Engineer: What surface of the target does the binder cover?

Analyst: A mostly helical face of a bacterial LysR family transcriptional regulator, where charged side chains lie among hydrophobic ones. The binder is an antibody Fv with a heavy and a light chain. All the structures and binding effects here are computed predictions rather than laboratory measurements.

Engineer: The target sequence is: MSITHLQSFVAVAEEGHVGRAALRLHLTQPPLSRHILALEDELGTPLFERVPKGMRLLPTGEALLQHARRILAEVEVATRTVREAAQGSGAASKPPAA

The starting antibody, numbered sequentially along each chain, is: VH: QVQLQESGPGLVKPSETLSLTCTVSGGSISSGGSFWGWIRQPPGKGLEWIGSIRGGEDTYYNPSLKSRVTISVDTSKNQFSLKMNSMTAADTAVYYCARLLQVVYAVLLGNYDEPKAYWGQGTLVTVSS VL: QSALTQPPSVSGAPGQRVAISCTGSSANIAKYTSIHWYQQLPRTAPKLLIYGNIVRPSGVPDRFSGSQSGTSASLVITGLQPEDEADYFCQSRDRGSGIFVFGTGTKVTVL

A model of the two together, with the target as the first chain:
Amino acid sequence: MSITHLQSFVAVAEEGHVGRAALRLHLTQPPLSRHILALEDELGTPLFERVPKGMRLLPTGEALLQHARRILAEVEVATRTVREAAQGSGAASKPPAA
Amino acid sequence: QVQLQESGPGLVKPSETLSLTCTVSGGSISSGGSFWGWIRQPPGKGLEWIGSIRGGEDTYYNPSLKSRVTISVDTSKNQFSLKMNSMTAADTAVYYCARLLQVVYAVLLGNYDEPKAYWGQGTLVTVSS
Amino acid sequence: QSALTQPPSVSGAPGQRVAISCTGSSANIAKYTSIHWYQQLPRTAPKLLIYGNIVRPSGVPDRFSGSQSGTSASLVITGLQPEDEADYFCQSRDRGSGIFVFGTGTKVTVL
Repeated sequence: MSITHLQSFVAVAEEGHVGRAALRLHLTQPPLSRHILALEDELGTPLFERVPKGMRLLPTGEALLQHARRILAEVEVATRTVREAAQGSGAASKPPAA
Repeated sequence: QVQLQESGPGLVKPSETLSLTCTVSGGSISSGGSFWGWIRQPPGKGLEWIGSIRGGEDTYYNPSLKSRVTISVDTSKNQFSLKMNSMTAADTAVYYCARLLQVVYAVLLGNYDEPKAYWGQGTLVTVSS
Repeated sequence: QSALTQPPSVSGAPGQRVAISCTGSSANIAKYTSIHWYQQLPRTAPKLLIYGNIVRPSGVPDRFSGSQSGTSASLVITGLQPEDEADYFCQSRDRGSGIFVFGTGTKVTVL
């Protein structure tokens, strides 16, 4: 299970359509679909049901969604925290190169 | 940096149609998956989403207003517009245009630009005889 | 129609902690996307304060924090300051229909 696969999962869950999720992630549909299938295979259960209007989240997918959102948000927080610290939020000295 | 500005009449007679336009600069309304929307706020009250257009294609409306609301796009002028029919005194409000935030974990896509929501300054529309 | 309920008002003295809840009418967290929080100062447009339940944009003081549990989200202000007196709105989007939903709003008063 990778963070990239969780990102694809959350996008499909929130858009309800693979095409709109792919647009949101700047991907084409084939790699996005492969991320979902790999995740379902690793977890040993379908997470979505294909329906005429797109993709419907199954109860297994609903359980994963709440955890996936927490994981992705913490990655975002961690990355932005590191970037903010690197921009000179630390001790009261200036970067020598600036 | 995206900037939005509302334009249109500040006074509308009962039963007539409100027409507002949002002019966008610093970004294209037809690109990406962003939502470009209209939100209103009656004096002293909360925010009510009216409707949105996504990437210049898909249009979404508040079900309670859908029968009298139309949102349209003019890509050549980078503008989107609101028409609301059958105005009543209950429709008196500040009307905002905005680029509403799509849920974003952009850092994982290698995009370190921070997700931003942008709002116009708002325009008061009064419905009065 | 708002489906996100907030307390109408909360208050605290400078330096204190206040918390604002944002509660959905549905127990199903999958109905909505993540929660965003906006601050609205008098006679101004809303400003993004927290996105994705917990993420603080650059320029927002670290005394603001967000959390989410079950069907509810929370905004916490620690070290309350006079400039924090404003209206606060949560916002989400219905996942299936694409409808945007704002919370009912909370006025924060600094005593």

What happens with heavy Leu108 to Met?

Analyst: Heavy Leu108, in CDR-H3, rests against target Ile3, Gln7 and Val75. The substitution leaves predicted affinity about the same, so the starting design remains the running best. Methionine keeps Ile3 and Gln7 but loses Val75, while heavy Val107 gains a backbone hydrogen bond to target Glu76. This patch seems to accept either hydrophobic side chain.

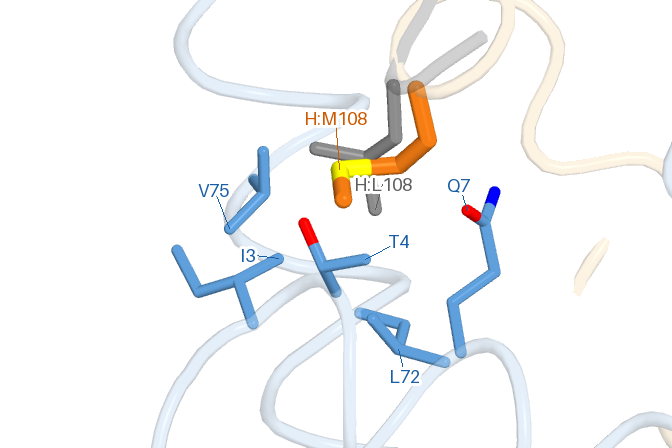
Heavy Leu108 to Met, with the old side chain in gray, the new one in orange, and target Ile3, Thr4, Gln7, Leu72 and Val75 in blue. The close-ups each come from a single predicted structure, whose polar contacts are dashed; the text counts only contacts that most of the models share.

Engineer: What about light Lys31 to Ser?

Analyst: Light Lys31, in CDR-L1, has no lasting contact with the target. The serine design outperforms the start in silico and becomes the running best. Serine makes no lasting contact either, though light Arg95 moves from target Leu57 to Leu65. Removing a positive charge from a loop that lies by target Arg69 may help, but the contacts do not establish that.

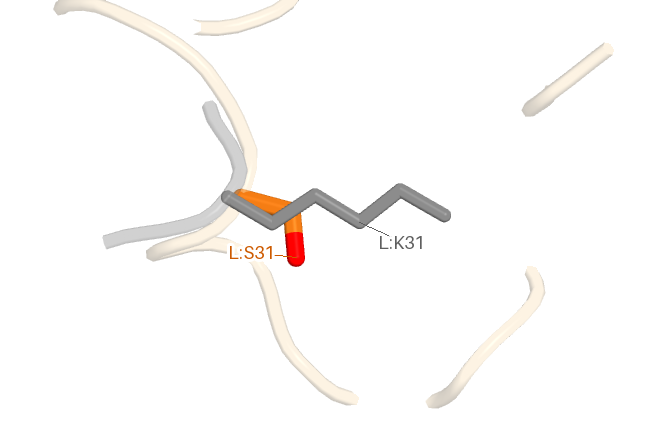
Light Lys31 to Ser, with no target residue near enough to draw.

Engineer: With light Ser31 carried forward, how does heavy Arg54 to Gly fare?

Analyst: Heavy Arg54, in CDR-H2, forms a salt bridge with target Glu15, although it also lies near the like charge of target Arg20. Predicted affinity is far lower with glycine, and the design cannot be placed on the target with confidence. Glycine removes the charge and loosens the backbone. The salt bridge is probably worth more than any repulsion from Arg20 costs.

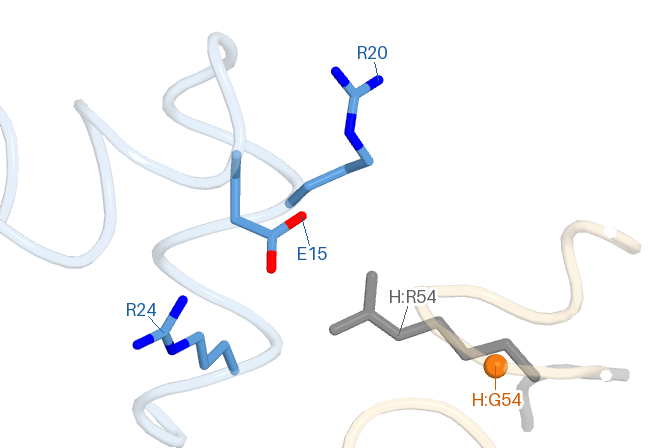
Heavy Arg54 to Gly, shown with target Glu15, Arg20 and Arg24.

Engineer: And heavy Tyr105 to Asp?

Analyst: This CDR-H3 tyrosine lies against target Leu72, Ala73 and Glu76, and has a backbone hydrogen bond to target Gln7. The design is inferior to the running best by the score. Aspartate only grazes Gln7, Leu72 and Glu76. Heavy residues 107 to 109 pick up some packing, but heavy Glu114 loses its salt bridge with target Arg80. A short, acidic side chain is likely a poor match for a hydrophobic patch bordered by a glutamate.

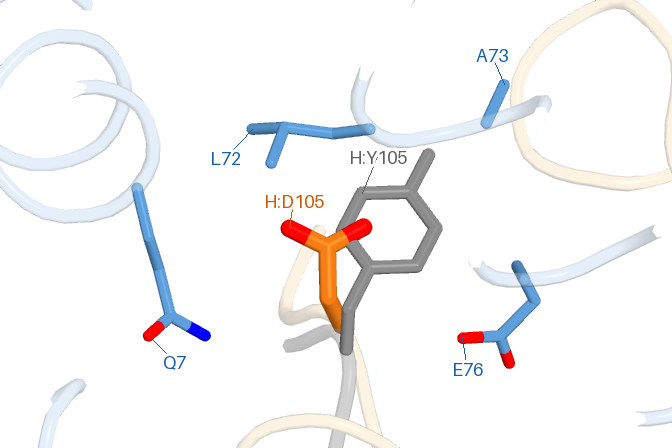
Heavy Tyr105 to Asp, shown with target Gln7, Leu72, Ala73 and Glu76.

Engineer: What does heavy Tyr105 to Ile do?

Analyst: It replaces the same ring on target Leu72, Ala73 and Glu76 with a branched hydrophobic group. That is computed to be unfavorable. Isoleucine reaches only Leu72, the Gln7 hydrogen bond is absent, and heavy Val104 comes off target Arg24. Hydrophobicity alone does not appear to be enough here.

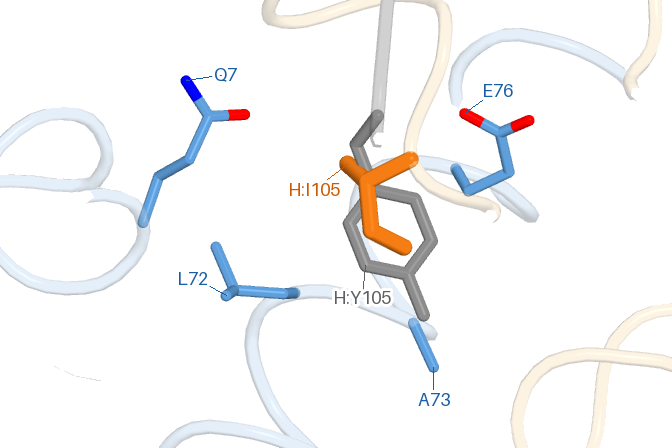
Heavy Tyr105 to Ile, shown with target Gln7, Leu72, Ala73 and Glu76.

Engineer: How about heavy Tyr105 to Trp?

Analyst: Here a larger aromatic group takes over the tyrosine's place on that patch. The design underperforms the running best in silico. Tryptophan still covers target Leu72, Ala73 and Glu76, but it lacks the backbone hydrogen bond to Gln7, as aspartate and isoleucine do. I infer that tyrosine's size and shape cover the patch while seating the loop better than any of these replacements.

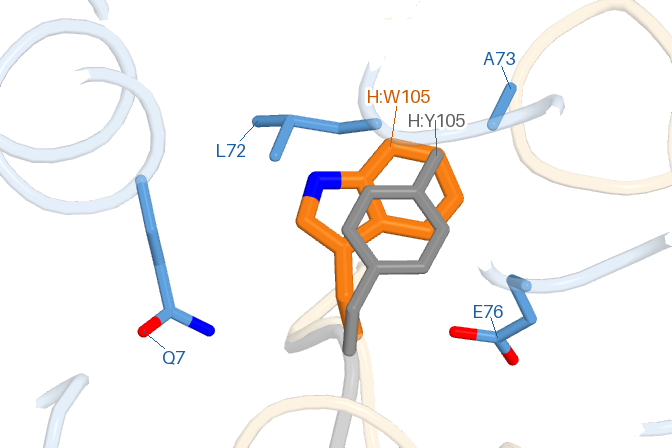
Heavy Tyr105 to Trp, shown with target Gln7, Leu72, Ala73 and Glu76.

Engineer: On the other chain, what comes of light Tyr32 to Asn?

Analyst: Light Tyr32, in CDR-L1, has a backbone hydrogen bond to target Arg69. With asparagine the design is far inferior by the score, and no reliable binding arrangement emerges. A backbone bond does not itself require tyrosine, so that contact alone cannot explain the loss. The ring may help hold the loop in shape.

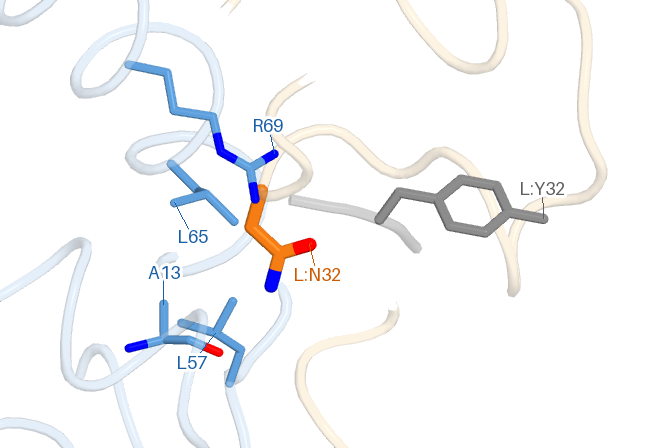
Light Tyr32 to Asn, with the variant laid onto the earlier design's pose beside target Ala13, Leu57, Leu65 and Arg69.

Engineer: What is the prediction for light Val55 to Glu?

Analyst: Light Val55, in CDR-L2, sits against target Ala73, Glu76 and Val77. The substitution is computed to be strongly unfavorable, and the antibody's position on the target becomes uncertain. Glutamate would bring a charge against nonpolar side chains and close to the acidic Glu76, which plausibly accounts for the result.

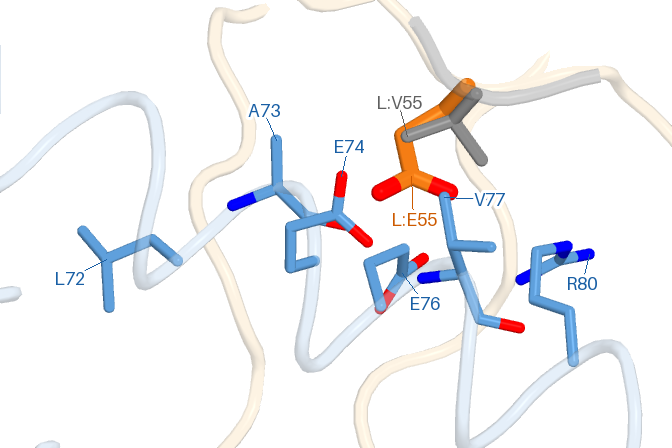
Light Val55 to Glu, with the variant laid onto the earlier design's pose beside target Leu72, Ala73, Glu74, Glu76, Val77 and Arg80.

Engineer: And light Ser34 to Asp?

Analyst: Light Ser34, in CDR-L1, only brushes target Glu14 and Arg69. The design is level with the running best in silico, and the substitution is not kept. Aspartate forms a salt bridge with Arg69 but also sits near Glu14, and light Arg95 now lies close to Arg69. The attraction and the repulsions may roughly cancel.

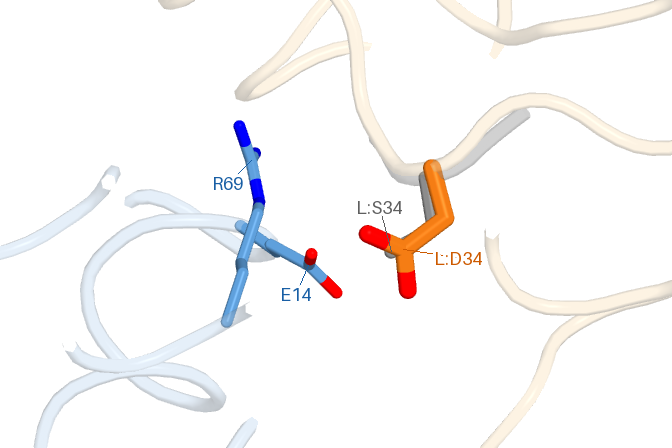
Light Ser34 to Asp, shown with target Glu14 and Arg69.

Engineer: What happens with light Tyr51 to Glu?

Analyst: Light Tyr51 is a framework residue that both leans on target Glu76 and hydrogen bonds to it. Predicted affinity drops far below that of the running best, with no dependable placement of the antibody. The likely reason is that a ring with a hydrogen bond donor suits Glu76, whereas another carboxylate repels it.

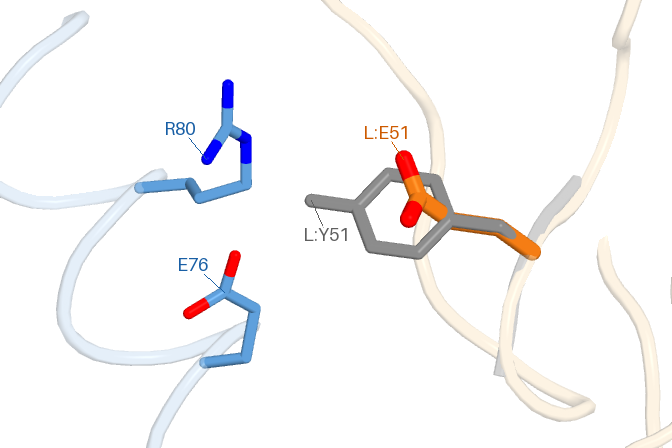
Light Tyr51 to Glu, with the variant laid onto the earlier design's pose beside target Glu76 and Arg80.

Engineer: How does heavy Val103 to Ser compare?

Analyst: Heavy Val103, in CDR-H3, has a backbone hydrogen bond to target Arg24. The serine design underperforms by a wide margin in silico. Serine just skims target Glu14 and Arg24, and the antibody shifts. CDR-L1 gains hydrogen bonds to target Arg69 and Glu14, but light Thr33 loses its packing on Glu14, and light Ile54 leaves target Glu74 and Val77. Valine's branched side chain may brace the loop, and the new hydrogen bonds do not appear to make up for the lost fit.

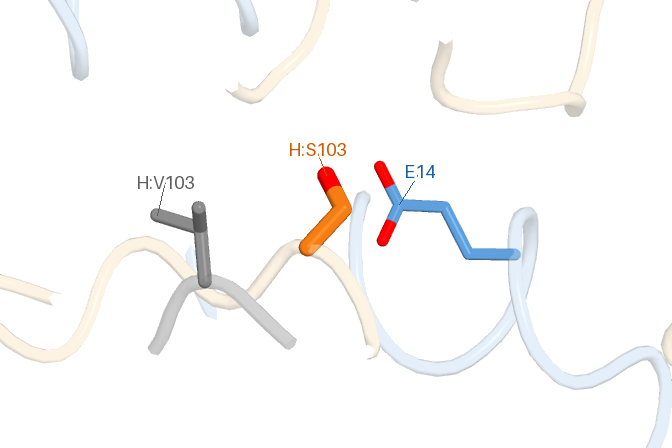
Heavy Val103 to Ser, shown with target Glu14.

Engineer: What about light Thr33 to Ile?

Analyst: Light Thr33, in CDR-L1, nestles against target Glu14. Isoleucine is inferior by the score. It lies against target Arg69 instead, suggesting that a small, polar side chain fits beside Glu14 better than a bulkier, nonpolar one.

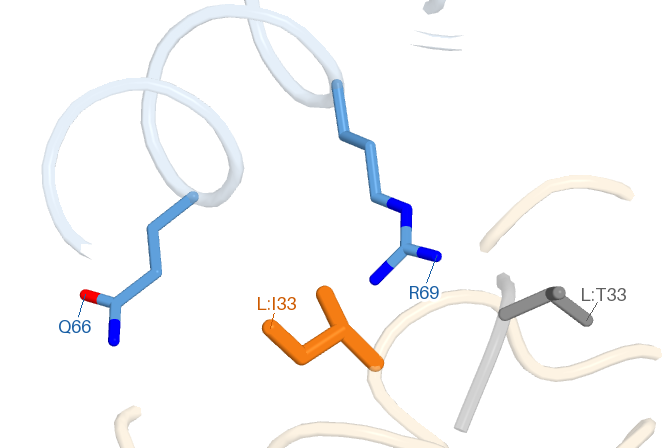
Light Thr33 to Ile, with the old binder laid onto the new pose beside target Gln66 and Arg69.

Engineer: What does light Arg95 to Ser do?

Analyst: In the running best, this CDR-L3 arginine forms a salt bridge with target Glu62 and lies along target Glu14 and Leu65. The substitution is computed to be very unfavorable. Serine keeps only Glu14. CDR-H3 also resettles, with heavy Val107 and Leu108 gaining contacts while heavy Val104 and Tyr105 lose some. Arginine probably supplies both the charge for Glu62 and the length to reach Leu65.

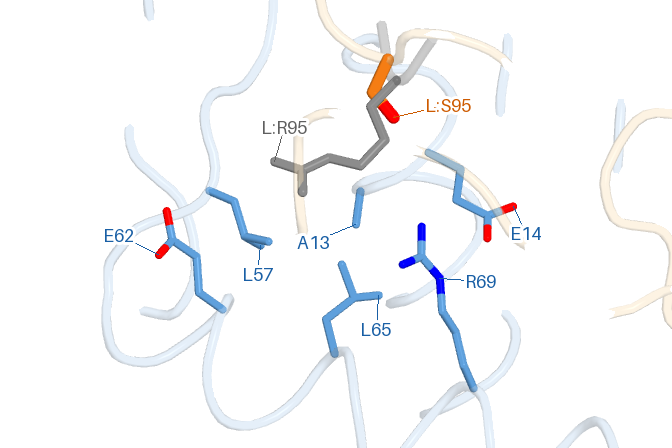
Light Arg95 to Ser, shown with target Ala13, Glu14, Leu57, Glu62, Leu65 and Arg69.

Engineer: And light Gly96 to Val?

Analyst: The backbone of light Gly96, in CDR-L3, hydrogen bonds to the backbone of target Glu14. Predicted affinity is lower with valine, which holds no stable contact with the target. Heavy Gln102 gains a hydrogen bond to target Glu15, but heavy Tyr105 loses its bond to target Gln7. Glycine probably permits a turn or a close approach that a branched side chain hinders.

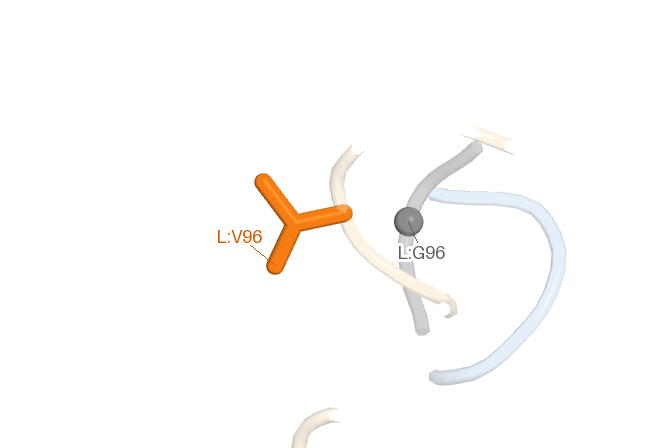
Light Gly96 to Val, with the old binder laid onto the new pose and no target residue near enough to draw.

Engineer: What is the result of light Asn53 to Asp?

Analyst: Light Asn53, in CDR-L2, has no persistent contact with the target. The aspartate design is far superior by the score and becomes the running best. Aspartate has no persistent contact either, while light Val55 loses its packing on target Ala73 and light Arg95 loses its packing on target Glu14. These contacts do not explain the gain. Longer-range attraction to the target's arginines, or a better-organized loop, is possible but unproven.

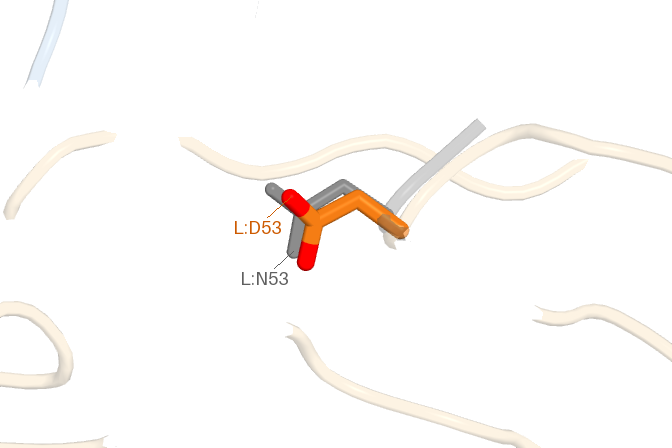
Light Asn53 to Asp, with no target residue near enough to draw.

Engineer: Which design is best overall?

Analyst: The one combining light Lys31 to Ser with light Asn53 to Asp. It far outperforms the start in silico, and its interface is predicted with confidence. Its sequence is: VH: QVQLQESGPGLVKPSETLSLTCTVSGGSISSGGSFWGWIRQPPGKGLEWIGSIRGGEDTYYNPSLKSRVTISVDTSKNQFSLKMNSMTAADTAVYYCARLLQVVYAVLLGNYDEPKAYWGQGTLVTVSS VL: QSALTQPPSVSGAPGQRVAISCTGSSANIASYTSIHWYQQLPRTAPKLLIYGDIVRPSGVPDRFSGSQSGTSASLVITGLQPEDEADYFCQSRDRGSGIFVFGTGTKVTVL

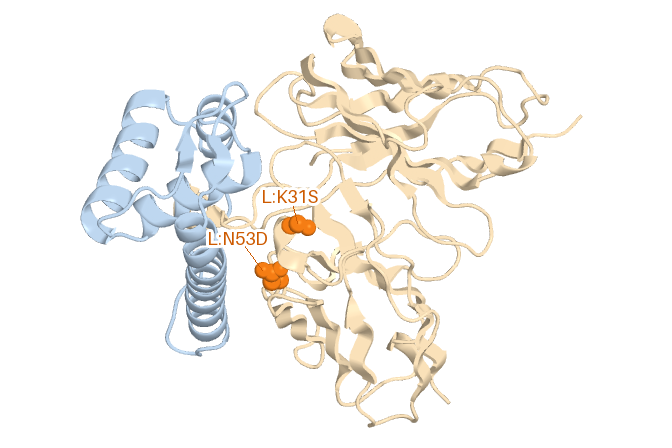
The whole final complex, with the target in pale blue, the binder in pale orange, and the side chains that differ from the start as orange spheres.

Engineer: So what does this target want from a binder?

Analyst: The predictions favor long, positive side chains facing its acidic residues, with heavy Arg54 at target Glu15 and light Arg95 at target Glu62. Along the helix bearing target Leu72 to Val77, they favor tyrosine at heavy 105, tyrosine at light 51 as a hydrogen bond donor, and nonpolar valine at light 55. At heavy 108, leucine and methionine serve about equally. Where the backbone makes the contact, they favor keeping heavy Val103, light Tyr32 and light Gly96, and beside target Glu14 they prefer the small light Thr33.

They disfavor acidic side chains against target Glu76, shortening those arginines, and adding bulk at light 33 or 96. A new salt bridge beside a like charge, as at light 34, brings no clear predicted benefit. The computed gains come from just outside the direct contacts, with serine at light 31 and aspartate at light 53, so the predictions favor preserving the contacting residues and tuning the charge of their neighbors.